# Fitting a minibinder to a nuclear transport factor 2 family protein

How can one small protein complement a site that mixes oily side chains, acidic groups and polar backbone across both helices and strands? Covering nonpolar surface is generally favorable, but polar groups stripped of water need new partners. That is the problem posed by the target, a nuclear transport factor 2 family protein from Maricaulis sp. Every structure and outcome here is computed, and none is measured.

The target sequence: MGATVALTLVMTAPVLASRSEPGSDDCQNSAALSADEARVCANFHNMVEDARRLDAEAVLDHFWSDGFTAALAGELIRDFPGWADGYRSLLATTESLDRVDFPDVVVQTIAPDTILLLNTYDQLIVMQSQDVIEATGYGTQVWVRRDGEWRIIHIAGE

The starting minibinder, of 87 residues: MKRLFKSEAENAWEAIGKAIRYLRKNGFGVDPHFTRRLLHAAFLAQSNGSSEAIVEIERDVDDDDDSVYVIIRRADSDKEYVVKLEE

Here is the predicted structure of the unmutated complex.
Amino acid sequence: MGATVALTLVMTAPVLASRSEPGSDDCQNSAALSADEARVCANFHNMVEDARRLDAEAVLDHFWSDGFTAALAGELIRDFPGWADGYRSLLATTESLDRVDFPDVVVQTIAPDTILLLNTYDQLIVMQSQDVIEATGYGTQVWVRRDGEWRIIHIAGE
Amino acid sequence: MKRLFKSEAENAWEAIGKAIRYLRKNGFGVDPHFTRRLLHAAFLAQSNGSSEAIVEIERDVDDDDDSVYVIIRRADSDKEYVVKLEE
Repeated sequence: MGATVALTLVMTAPVLASRSEPGSDDCQNSAALSADEARVCANFHNMVEDARRLDAEAVLDHFWSDGFTAALAGELIRDFPGWADGYRSLLATTESLDRVDFPDVVVQTIAPDTILLLNTYDQLIVMQSQDVIEATGYGTQVWVRRDGEWRIIHIAGE
Repeated sequence: MKRLFKSEAENAWEAIGKAIRYLRKNGFGVDPHFTRRLLHAAFLAQSNGSSEAIVEIERDVDDDDDSVYVIIRRADSDKEYVVKLEE
């Protein structure tokens, strides 16, 4: 959910030159990233751009449907088609994403084909109704490599 | 429990938007942690397919703190997703 909420609410933040900011984004420190971690960071950035364009199918292409799980608010979700349909309805209801910040991003290889990405987020959604939703929290994404491609297989949010 | 607000919406995302609008217009504090919990409830309500939703806001008049709750439900289900308004 955190990753899903973060994906819905993405603003292309200009890359700030400061690495001393209280927030820390591992994806902005390319020299410290392995090749696989850099690939996951690029995919995360592209997925964020896809969400900002409100392109639900492009966002969903960053997920593995086989084996998908999400954990949110004390509940486990295993139904990717159902979850994806819900996500499509969110973007269809959205007018614009006026603010999406990821102040902290942690990227950590935990196995040869498995990378953990943790993020905090601060987002503002403007709905087509003109209602405004502002939310903050953090999310967890598990990226796995299959057939040479890195995609998300698990998300959790707080 | 006293109902303060009830509305139907095309999906749970619109439902929570209406609830937030009501709360703001009526002087309730709505902060990003509360709205995060509303987003999570809406996501759960939509996580097995898109559906029309019903949102209610209720006040527990028997509670010493007069607690306020937002209740989100799919139109096709009796399952309630309840989020307590916290200060």

Each step makes substitutions in the parent sequence, meaning the best binder so far, and only an improvement is carried forward.

## 1. I16Y/F43S

Binder I16, in helix 1, rests against target I133, while F43, in helix 2, meets target T4, L72 and W83. Would I16Y/F43S hurt the binder's grip?

Yes, predicted binding is far weaker. Y16 still meets target I133, but S43 only grazes target G2, A3 and L72. Losing the aromatic ring is a likely cause, although Y16 may share the blame.

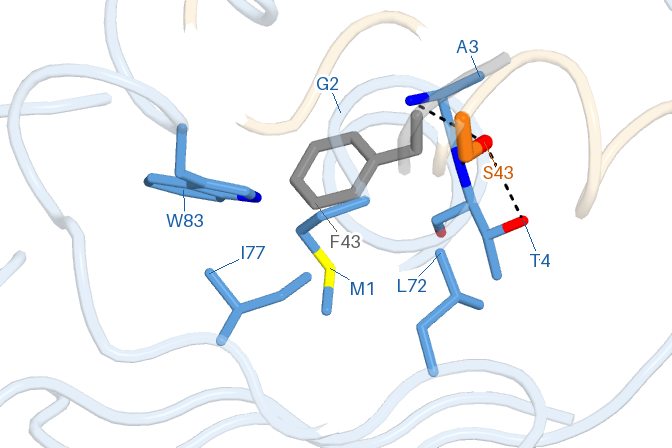
F43S near target T4, L72 and W83, with the old side chain gray, the new one orange and target residues blue. Here and below, any dashes link polar atoms that lie close in one sampled model; some don't hold up in repeat predictions, and the text doesn't count them.

## 2. R36Y

Binder R36, in helix 2, hydrogen-bonds to the backbone of target T136 and lies against target E158. Where does R36Y stand relative to the parent sequence?

It falls behind in predicted binding. Y36 contacts a broad patch, hydrogen-bonding to target Y121 and the Y138 and E158 backbones. These gains may not repay the loss of positive charge beside acidic E158.

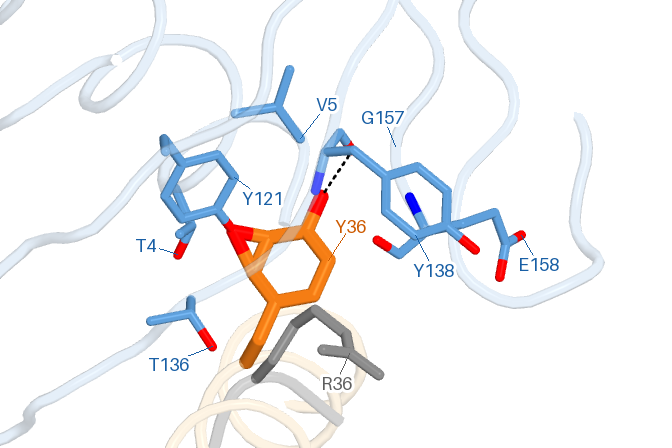
R36Y with target Y121, T136, Y138 and E158.

## 3. N11K

Binder N11, in a loop, brushes target T93. What would N11K do to complex formation?

Complex formation is predicted to be strongly disfavored. K11 finds no lasting partner, binder W13 loses its hydrogen bond to target S89, and binder F43 leaves target W83. The loop may help position other interface residues.

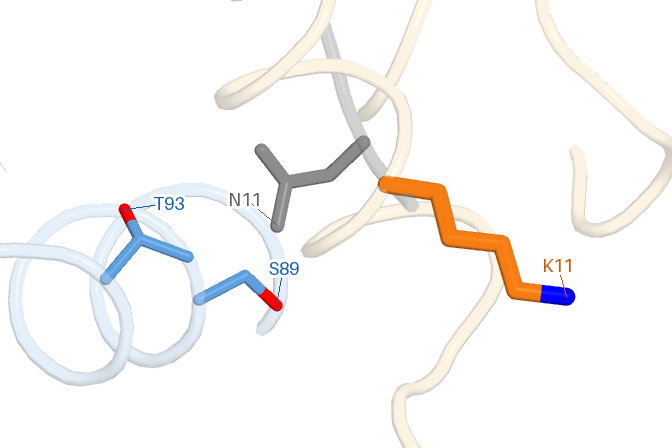
N11K with target S89 and T93.

## 4. K79H

Binder K79, in a loop, forms a salt bridge with target E75. Would K79H loosen the binder's hold?

No, binding is expected to hold steady. H79 only skims E75, which suggests that the salt bridge contributes little, perhaps because water competes for both charges.

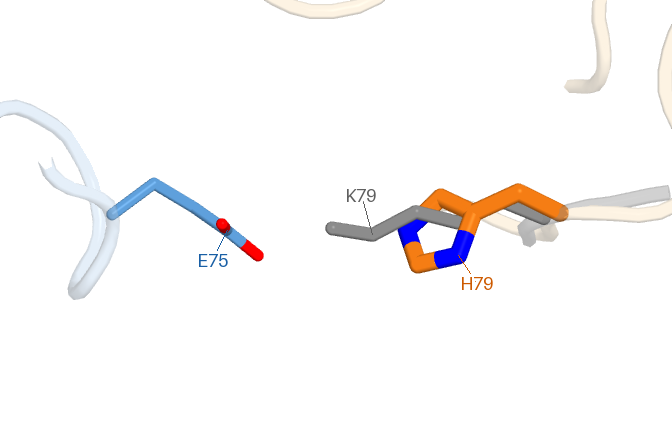
K79H with target E75.

## 5. Y81F

Binder Y81, in strand 4, makes marginal contact with target E75. How does Y81F compare with the parent sequence?

The two are about level in predicted binding. F81 has no persistent target contact, so the hydroxyl appears dispensable.

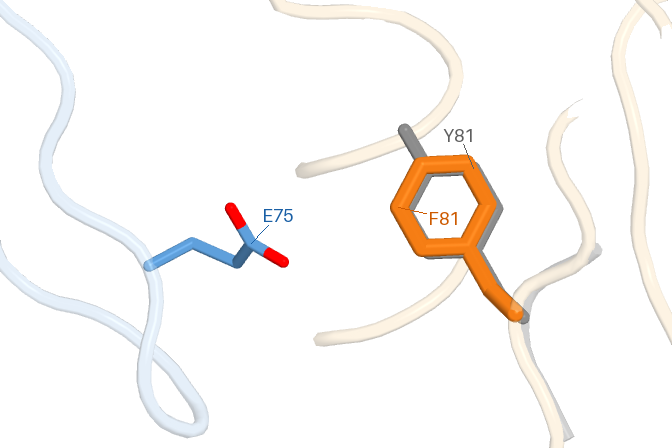
Y81F with target E75.

## 6. T35R

Binder T35, in helix 2, hydrogen-bonds to the backbone of target E134. How would T35R affect complex formation?

The complex is predicted to be much less favorable. R35 forms a salt bridge with E134, but the backbone bond disappears, as does that between binder R24 and target V132. The long side chain probably disturbs the close fit along this target strand.

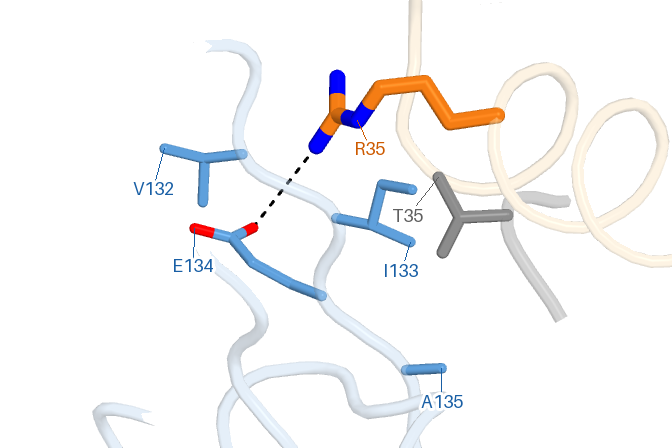
T35R with target V132, I133 and E134.

## 7. E14L/Q46L

Binder E14, in helix 1, grazes target M127, and Q46, in helix 2, hydrogen-bonds to target S89. Would E14L/Q46L hurt the grip?

Yes, modelled binding weakens. L14 settles against target T93, while L46 merely brushes target G82. Binder positions 46 and 13 both lose their hydrogen bonds to S89, a plausible cost, though neither substitution is tested alone.

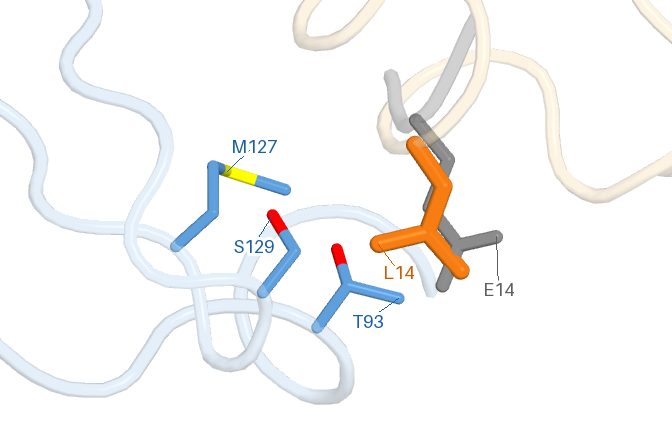
E14L with target T93, M127 and S129.

## 8. W13F

Binder W13, in helix 1, lies against target S89 and L90, hydrogen-bonding to S89 and the target G86 backbone. Where does W13F stand against the parent sequence?

It moves ahead in predicted binding and becomes the new parent sequence. F13 gives up those hydrogen bonds and nestles against target A3, S89, L90 and T93. The smaller, wholly nonpolar ring may sit better on this target helix.

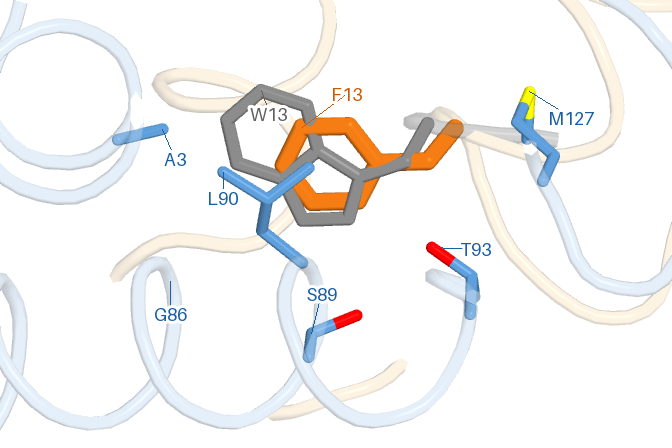
W13F with target G86, S89, L90 and T93.

## 9. K18N/L39F

Binder K18, in helix 1, just reaches target D131, and L39, in helix 2, leans on target I125. What do you predict for complex formation with K18N/L39F?

It is predicted to be strongly disfavored. The binder cannot be placed reliably on the target, so contacts offer no explanation. Crowding by F39 is possible, but so is an effect of N18.

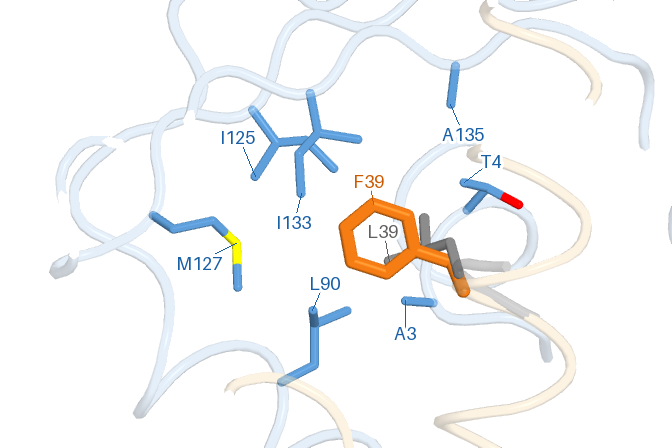
L39F with target I125, M127 and I133.

## 10. F43L/S47Q

In binder helix 2, F43 now sits among target G2, A3, L72, W83, G86 and Y87, while S47 skims target I77, G82, W83 and G86. Would F43L/S47Q weaken the binder's hold?

Yes, weaker binding is predicted. Q47 presses against target I77 and G82, but L43 makes only glancing contacts, and binder L39 leaves target I125. As in step 1, a smaller residue may underfill the space at position 43, though neither step isolates that change.

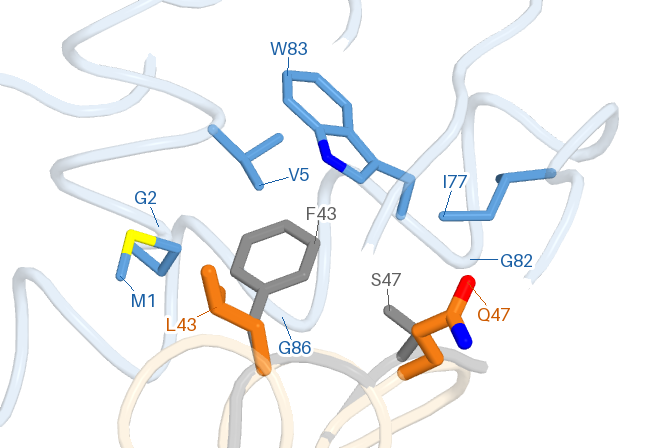
F43L/S47Q with target I77, G82, W83 and G86.

## 11. G49R

Binder G49, in a loop, lightly contacts target D85. Where does G49R fall relative to the parent sequence?

It lands far behind in predicted binding. R49 finds no stable partner despite the nearby acid, and binder Q46 loses its hydrogen bond to target S89. Glycine may permit a loop shape that arginine resists.

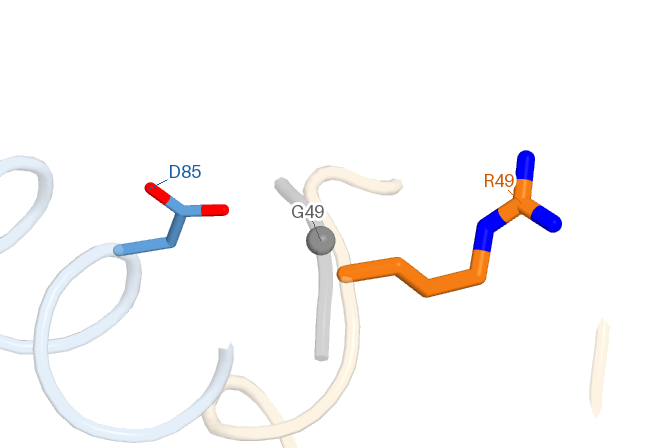
G49R with target D85.

## 12. S50K

Binder S50, next along that loop, has no lasting contact with the target. How would S50K influence complex formation?

It is predicted to leave complex formation about unchanged. K50 reaches target D85, but this peripheral contact seems to add little, and the parent sequence keeps serine.

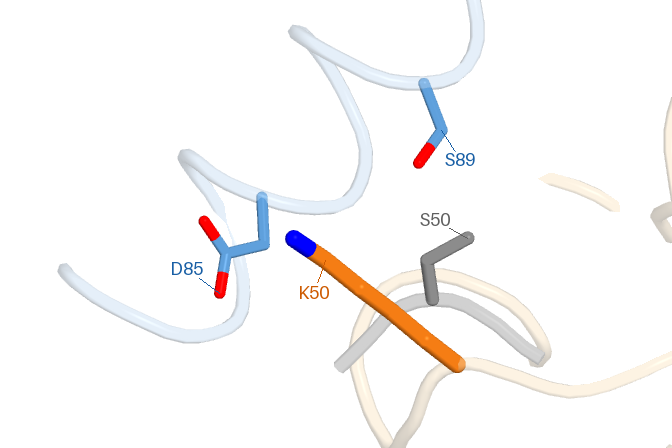
S50K with target D85 and S89.

## 13. L39Y

Binder L39, in helix 2, rests on target I125. Would L39Y hurt the grip?

Yes, binding is expected to weaken. Y39 meets target M127, D131 and I133 and hydrogen-bonds to target S129 and D131. However, the binder shifts, losing the links from its I16, R21 and R24 to target I133, D131 and V132, respectively. Making room for the ring apparently displaces helix 1.

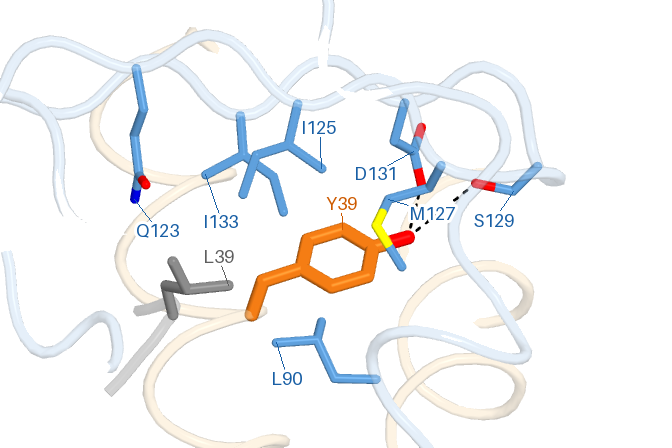
L39Y with target I125, M127, S129, D131 and I133.

## 14. H40N/Q46E

In binder helix 2, H40 touches target M1, L72 and E158 and hydrogen-bonds to target T4. Binder Q46 lies against target S89 and hydrogen-bonds to it, while its backbone bonds to that of target G86. Where does H40N/Q46E stand against the parent sequence?

It comes out ahead in predicted binding, and both substitutions are carried forward. N40 touches only L72, and E46 retains the S89 interactions. Binder R36 gains a salt bridge with target E158, and binder S47 a hydrogen bond to the target G82 backbone. The smaller N40 may let its neighbors settle, but the credit belongs to the pair.

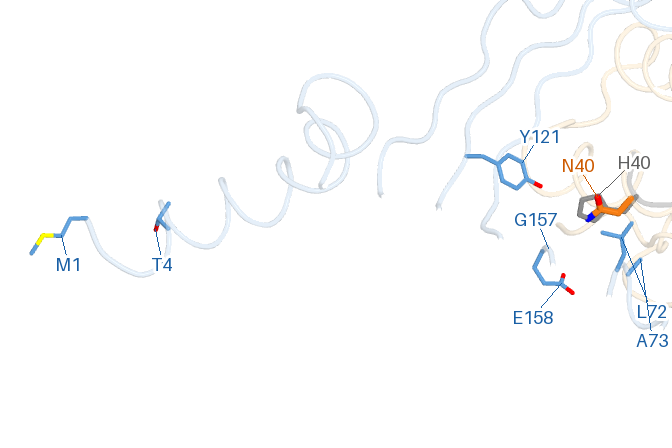
H40N with target M1, T4, L72 and E158.

## 15. F13L/L39I

Binder F13, in helix 1, covers target S89, L90 and T93, and L39, in helix 2, meets target I125 and I133. What would F13L/L39I mean for complex formation?

It is predicted to be heavily disfavored. L13 contacts target L90, M127 and I133, I39 keeps only I133, and binder F43 loses target L72 and W83. Both new residues are hydrophobic, so shape probably matters, although their effects cannot be separated.

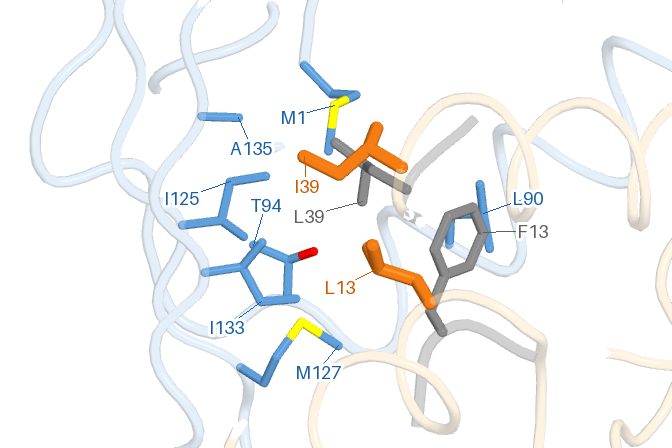
F13L/L39I with target L90, I125, M127 and I133.

## 16. I16F/K79A

Binder I16, in helix 1, contacts target I133, and loop residue K79 pairs with target E75. Would I16F/K79A loosen the grip?

Yes, predicted binding drops sharply. F16 meets target M127 and I133, while A79 has no steady partner. Binder T35 loses its bond to the target E134 backbone, and binder L39 leaves target I125. Since step 4 tolerates losing the salt bridge, bulk at position 16 is the likelier cause, though this is unproven.

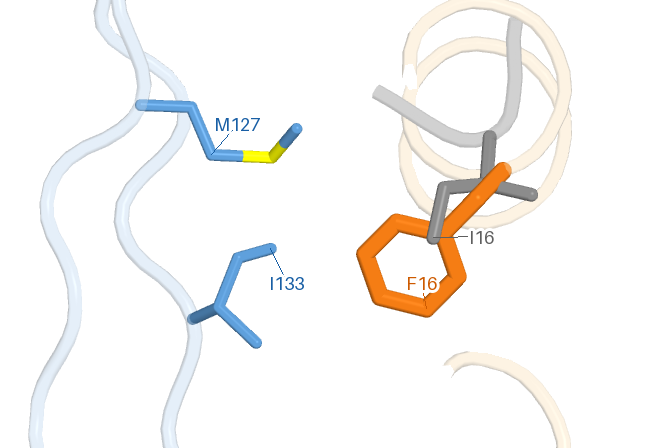
I16F with target M127 and I133.

## What this target wants from a binder

The best design carries W13F/H40N/Q46E. It is predicted to bind far better than the start, and its interface is modelled with confidence.

Its sequence: MKRLFKSEAENAFEAIGKAIRYLRKNGFGVDPHFTRRLLNAAFLAESNGSSEAIVEIERDVDDDDDSVYVIIRRADSDKEYVVKLEE

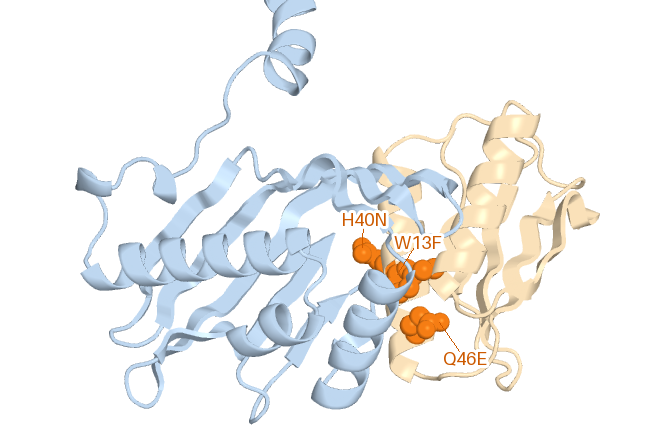
The whole final complex, with the target pale blue, the binder pale orange and side chains that differ from the start as orange spheres.

The predictions favor closely fitted hydrophobic side chains: phenylalanine at binder position 13 against target S89, L90 and T93, and another at 43 against target L72, W83 and Y87. Beside target I125 and I133, they favor aliphatic residues, binder L39 and I16. The evidence for positions 16 and 43 comes only from paired substitutions.

Around this core, they favor threonine at binder position 35 for the target E134 backbone and arginine at 36 for target T136 and E158. Binder N40 and E46 are favored together, the latter preserving a hydrogen bond to target S89. Binder R21 and R24 also engage the target, but are never varied.

The predictions argue against aromatic rings at binder positions 16 and 39, smaller residues at 43, and long positive side chains in place of N11, T35 or G49. Positions 50, 79 and 81 tolerate the single substitutions tried. Throughout, a new contact tends to be a poor trade when it dislodges established ones.